Mutations in a minibinder against a DUF6314 domain-containing protein

The target is a DUF6314 domain-containing protein, or one domain of it: MSEPWPVPDVLAFLAGRWRTVRCVRDLASGLEGRFEGSTVFDALPEGGLLSRESGAFTWQGVTRPAERTLRYLPGSVPGTADVCFADGRPFHGLDLSSGHHVADHPCAADLYRGEFTVGGPDSFRTVWRVGGPAKDLLLTTDYLRETPDARPTAEASPRSAGSSGPAGP

The starting design is an 86-residue minibinder: GALLDMILALDPDQSFRFSEAADLRELAREAREALATGRPSPAEAAFLRRLVEAAEEALAAEGRESVVVSLDPYLGTQPSRERVNR

Predicted starting complex, target first:
Amino acid sequence: MSEPWPVPDVLAFLAGRWRTVRCVRDLASGLEGRFEGSTVFDALPEGGLLSRESGAFTWQGVTRPAERTLRYLPGSVPGTADVCFADGRPFHGLDLSSGHHVADHPCAADLYRGEFTVGGPDSFRTVWRVGGPAKDLLLTTDYLRETPDARPTAEASPRSAGSSGPAGP
Amino acid sequence: GALLDMILALDPDQSFRFSEAADLRELAREAREALATGRPSPAEAAFLRRLVEAAEEALAAEGRESVVVSLDPYLGTQPSRERVNR
Repeated sequence: MSEPWPVPDVLAFLAGRWRTVRCVRDLASGLEGRFEGSTVFDALPEGGLLSRESGAFTWQGVTRPAERTLRYLPGSVPGTADVCFADGRPFHGLDLSSGHHVADHPCAADLYRGEFTVGGPDSFRTVWRVGGPAKDLLLTTDYLRETPDARPTAEASPRSAGSSGPAGP
Repeated sequence: GALLDMILALDPDQSFRFSEAADLRELAREAREALATGRPSPAEAAFLRRLVEAAEEALAAEGRESVVVSLDPYLGTQPSRERVNR
């Protein structure tokens, strides 16, 4: 397994759109579900990112839309983030300077432990283990950046100061 | 069943919405089946009973309400009823 990819600035890294695929495994039953969709991280006016996940979750042939909103605020350490729920309540910190991070969040009688691993400039994975009286789940999510670095062909036009698309003619 | 499994897989502050009568009936059916096994813990059974109640009340509202099931990050999984917005 290759080394994690260091990310000194989490918010800069996350910004943009990511294809999102999640496998949910019920470890007690061995049954699985699958989420497919996207996550868009948009700049907040006050700094940070608004994270919007949307897509479809399928379990045993049944599919339902699913959505989630989080706020990624600048952390106290430069390059880190404080992840919050939509209403501002704290969720967990995030520091990807080593390319890896472990988070914990108690939620009622359950414990959510997340591991973030950056696989490269355009990919990261989260693995959440959820344990509680009624739950023993493993949620593995792969994020792949959409439209990575689609640069124009060799620079051809010194036209306007503003960008108007690919440099060609 | 599949609907209950999806609910157990919610991330914190994530929710599912069940608006169609067929979905509400299936949700109630799955919850009642789970209760009938006798296997749920007291806390699980309390949640399942609340879920049945919400689904059946939304069905009685004849399309004017949805059931929303969300994982509150501090209180755990919570069913609620919402009026249908159009």

The site lies mostly on the target's strands. The binder's first helix rests against target F57, W59, V62 and R64, while the following loop and strand run past target R68 and F85. Binder residues 71 to 74 meet the area around target R89 and C107. All structures and binding outcomes here are computed, and none has been measured.

The first design carries Q14M, and its predicted recognition of the target is intact. On the binder's first strand, Q14 hydrogen bonds to target E53 and lies against R68. Methionine gives these up and touches target A66, so a nonpolar contact may compensate for the polar one. The start remains the best design so far.

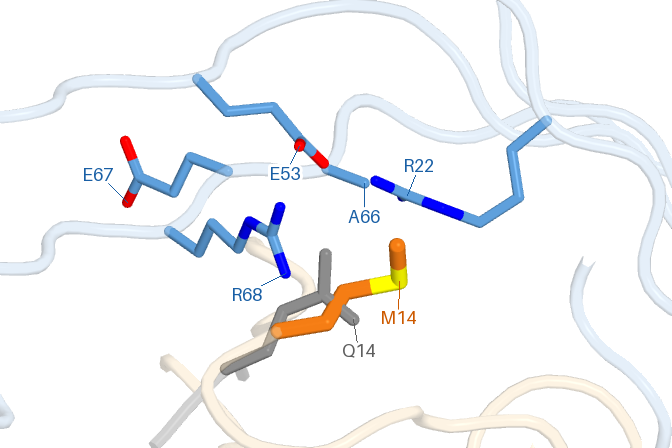
Q14M, with the old side chain gray, the new one orange, and target E53, A66 and R68 blue. The close-ups each come from a single predicted structure, whose polar contacts are dashed; the text goes by what most predictions agree on, which may be fewer bonds.

Next the binder is altered by D11G, and its modelled grip stays about as it was. In the loop after the first helix, D11 forms salt bridges with target R22 and R68, whereas glycine only grazes target Y112 and L139. New contacts elsewhere, including binder P12 with target W128, may offset the loss, or the bridges may be worth little. The mutation is not kept.

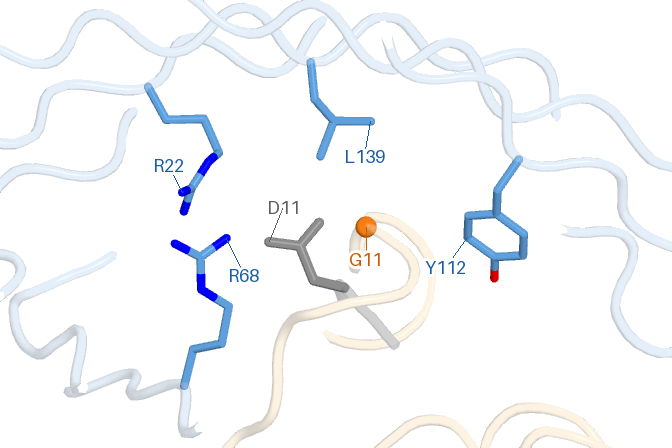
D11G with target R22, R68, Y112 and L139.

For D23L with Y74F, the predicted outcome is a loss against the best design so far. Leucine removes the second helix's salt bridge to target R64, and phenylalanine lacks the hydroxyl of loop residue Y74, which hydrogen bonds to the backbone of target P90. Either could matter, but the variant cannot be placed reliably on the target.

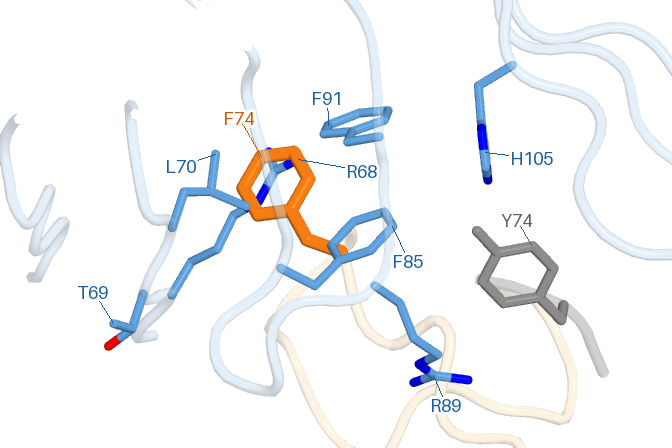
Y74F, laid onto the earlier design's pose, near target F85, R89 and F91.

D13E, in the binder's first strand, has a neutral influence on predicted binding. The longer glutamate still touches target F85 and exchanges a hydrogen bond to the backbone of target A86 for contact with R68. That looks like an even trade, and D13 stays.

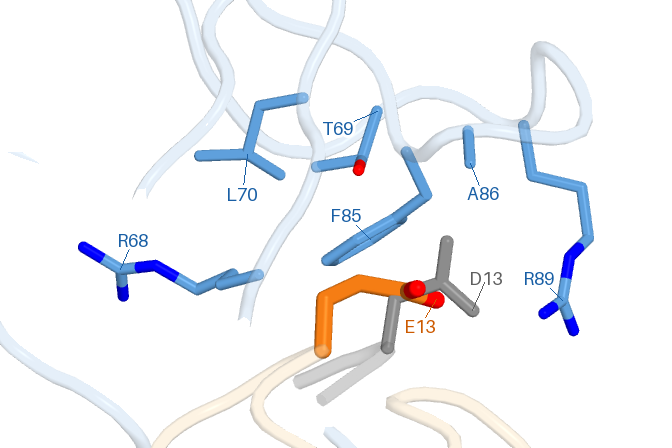
D13E with target R68, F85 and A86.

When you put M6R into the binder, predicted affinity falls. From the first helix, M6 nestles among target F57, W59, V62 and R64. The variant has no dependable bound model, but a positive charge probably fits badly in a largely hydrophobic patch already bordered by arginine.

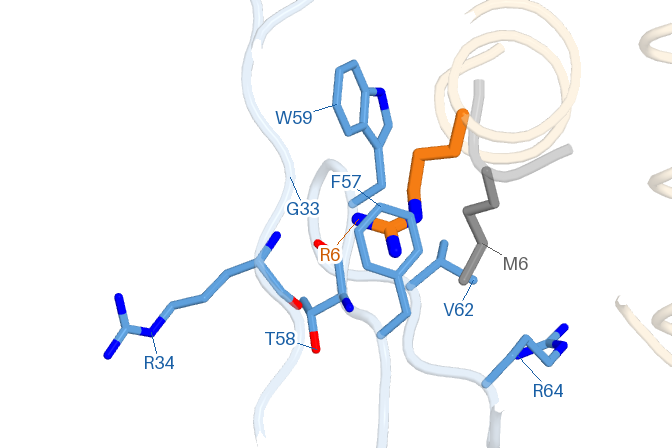
M6R among target F57, W59, V62 and R64.

D11S with E44L is expected to leave binding about as is. Serine loses the salt bridges to target R22 and R68 and just brushes L139, again suggesting those bridges are dispensable. Binder position 44, in the third helix, has no persistent target contact with either side chain. Neither mutation is carried forward.

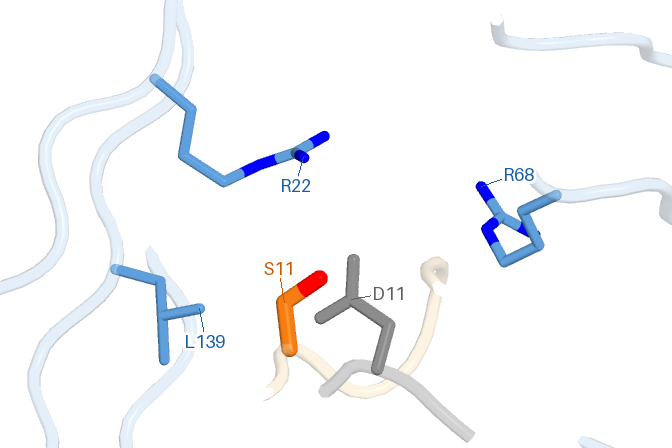
D11S with target R22, R68 and L139.

In the L3E variant, predicted recognition of the target is poorer. L3, in the binder's first helix, leans on target R64. You might expect glutamate to pair with that arginine, but no convincing complex emerges. Perhaps the position is better suited to nonpolar contact with the arginine's hydrocarbon stem.

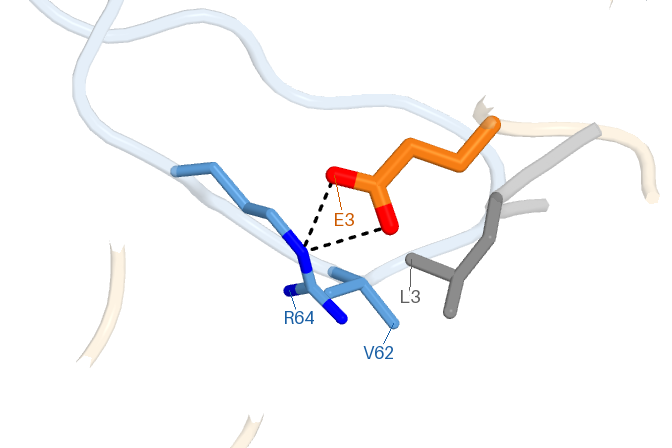
L3E beside target V62 and R64.

Altering the binder by D5A and D23E loosens its predicted grip. Alanine shortens a first-helix side chain that touches target W59, while glutamate keeps the charge that pairs with target R64 but extends its reach. Salt bridge geometry may matter, though the bound arrangement is uncertain and neither mutation is tested alone.

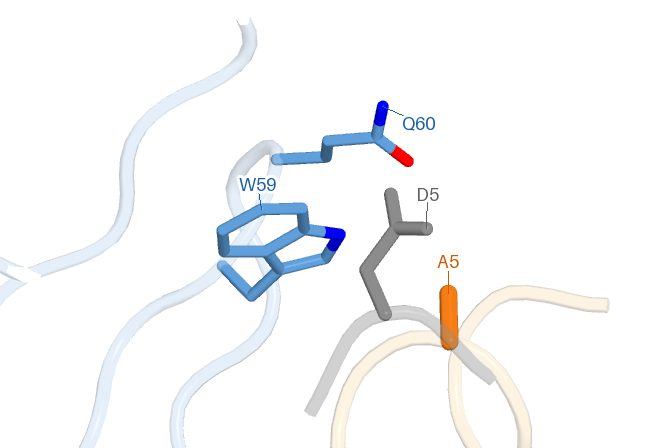
D5A beside target W59 and Q60.

The computed outcome for D5I with L75M, compared with the best design so far, is a loss. Isoleucine puts a beta-branched side chain, not ideal for a helix, next to target W59. Binder loop residue L75 only skims target A108 to begin with. With no reliable structure for the variant, the contacts leave the cause open.

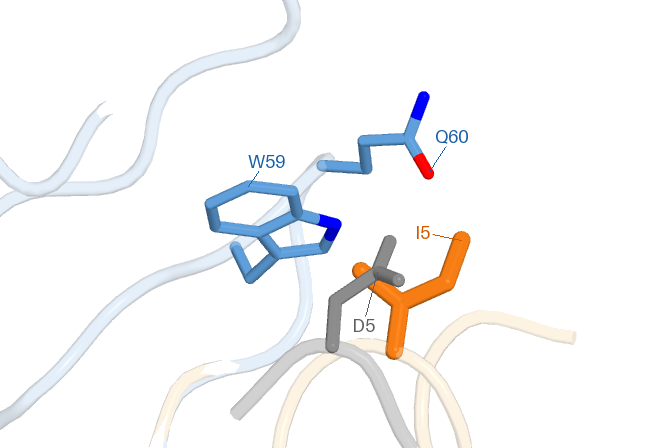
D5I beside target W59 and Q60.

D5S on its own has a roughly neutral influence on predicted binding. A small polar residue seems able to replace the aspartate beside target W59, although the variant's placement is uncertain, so this is tentative. The start is still the best design so far.

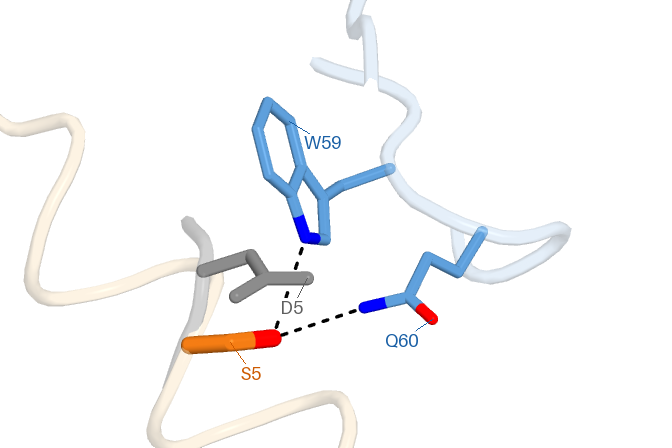
D5S beside target W59 and Q60.

Put D5K and F16N into the binder together, and computed affinity falls. Lysine reverses the charge beside target W59, and asparagine removes the first-strand ring that rests on target F57 and A66. Losing that hydrophobic cover is a plausible cause, but there is no trustworthy bound model and the lysine may contribute.

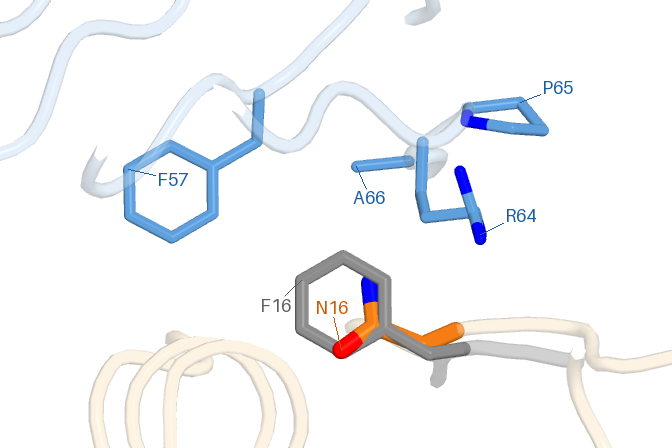
F16N with target F57, R64, P65 and A66.

A2I is expected to improve binding. Near the start of the binder's first helix, both alanine and isoleucine touch target V62. Since the partner is the same, the likely explanation is that the larger hydrophobic side chain covers it more fully. A2I is carried forward in the new best design so far.

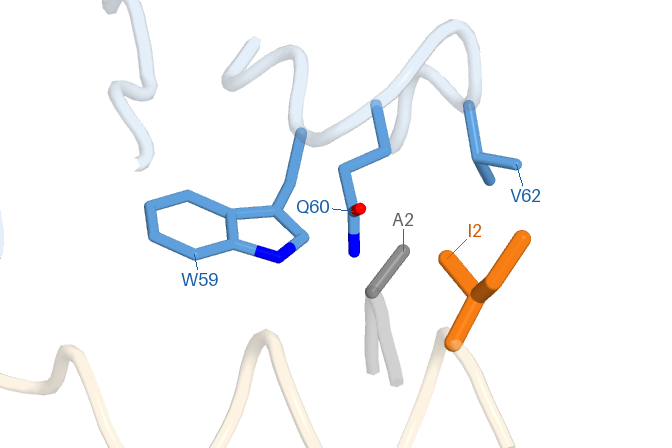
A2I with target W59, Q60 and V62.

With A9K and T77Y added, predicted recognition of the target is far better. In the first helix, A9 touches only target F57. Lysine stretches along target F57, W59 and L137 and forms a salt bridge with D26, using both its hydrocarbon chain and its charged tip. In the binder's third strand, T77 has no lasting target contact, and tyrosine merely brushes target K135. Binder D5 also gains a hydrogen bond to target W59, and the backbones of binder R17 and target P65 pair up. The contacts point toward the lysine, but no design separates the mutations. Both join A2I in the best design so far.

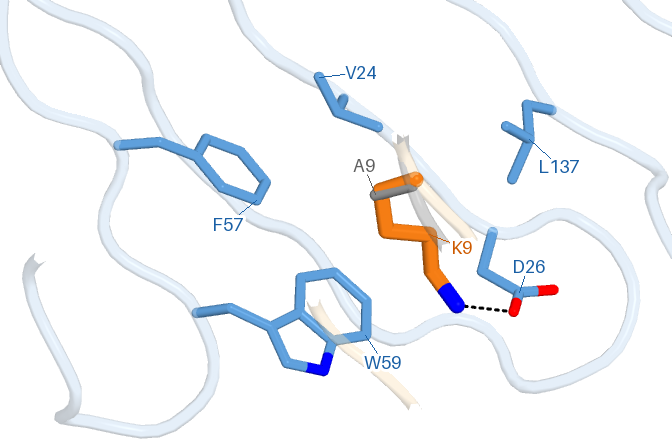
A9K with target D26, F57, W59 and L137.

That binder is then altered by L10P and F16I, and its modelled grip is greatly loosened. Loop residue L10 makes a backbone hydrogen bond to target K135, which disappears with proline, leaving a glancing contact with target L139. Isoleucine still meets target F57 and A66, as F16 does. Despite some new contacts, including a salt bridge from binder D11 to target R22, binder P12 loses its backbone hydrogen bond to target R68 and binder D5 lets go of target W59. Proline, rigid and lacking an amide hydrogen, may reshape the loop, though losing the aromatic ring could also cost. Neither mutation is kept.

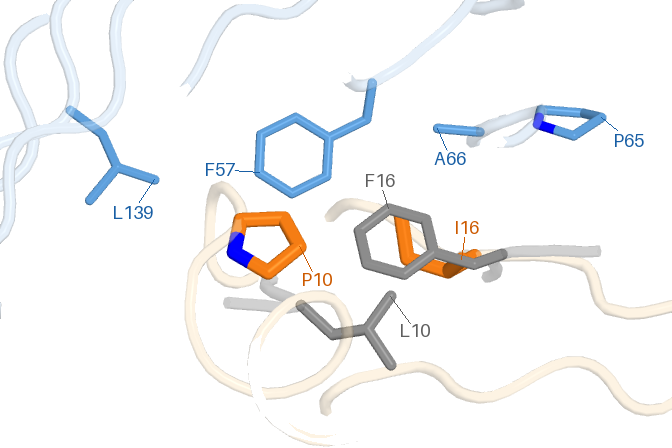
F16I and L10P with target F57, P65, A66 and L139.

For D11Y, the predicted outcome against the best design so far is a loss. Tyrosine replaces the salt bridge to target R68 with packing against R22, R68, W128 and L139 and a hydrogen bond to W128. However, the hydrogen bonds from binder L10 to target K135 and from binder D13 to target A86 vanish. Since glycine and serine are tolerated here in the starting design, bulk displacing the loop is a likelier cause than the missing charge.

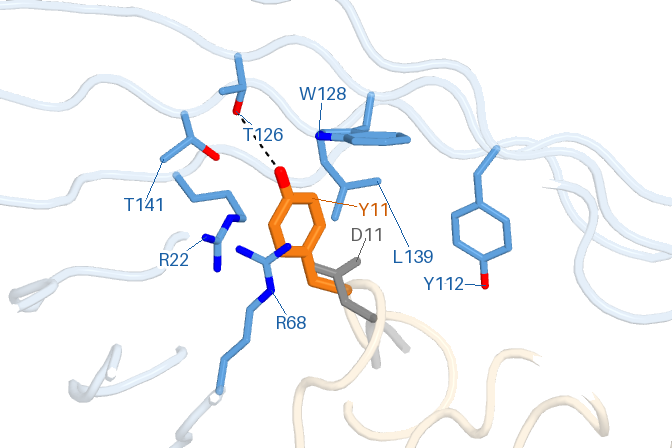
D11Y with target R22, R68, W128 and L139.

The best design overall carries A2I, A9K and T77Y, has a confidently modelled interface, and is predicted to bind far better than the start: GILLDMILKLDPDQSFRFSEAADLRELAREAREALATGRPSPAEAAFLRRLVEAAEEALAAEGRESVVVSLDPYLGYQPSRERVNR

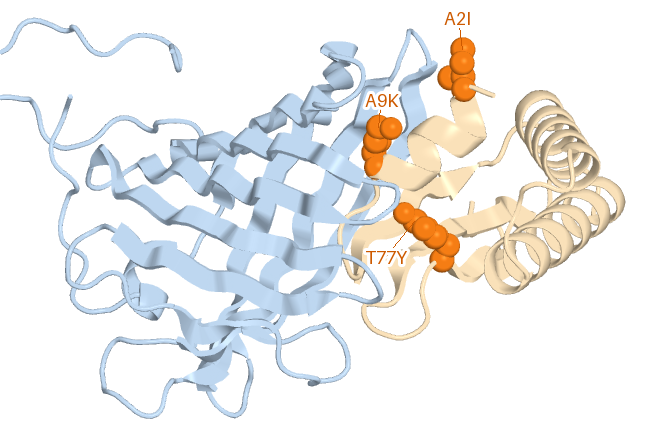
The final complex, with the target pale blue, the binder pale orange, and the side chains changed by A2I, A9K and T77Y as orange spheres.

Against this target, the predictions favor a helix that covers target F57, W59 and V62 with nonpolar surface. On the binder, that means isoleucine over alanine at 2, leucine at 3 and methionine at 6. Lysine at 9, tested only alongside Y77, appears to suit the path across those rings to target D26.

Beyond the helix, the favored model has binder S15 and R17 pairing backbones with target E67 and P65, binder F16 covering target F57 and A66, and the binder acids D23 and D72 meeting target R64 and R89. Binder L10, F16, D23 and Y74 are sensible to keep, though the evidence comes from paired mutations. There is more latitude at binder 13 and 14, where glutamate and methionine respectively are tolerated.

The predictions also favor keeping binder position 11 small and, more tentatively, position 5 small and polar. They argue against glutamate at 3, arginine at 6, a bulky ring at 11, and loop changes that cost backbone hydrogen bonds, even when new side-chain contacts come in exchange.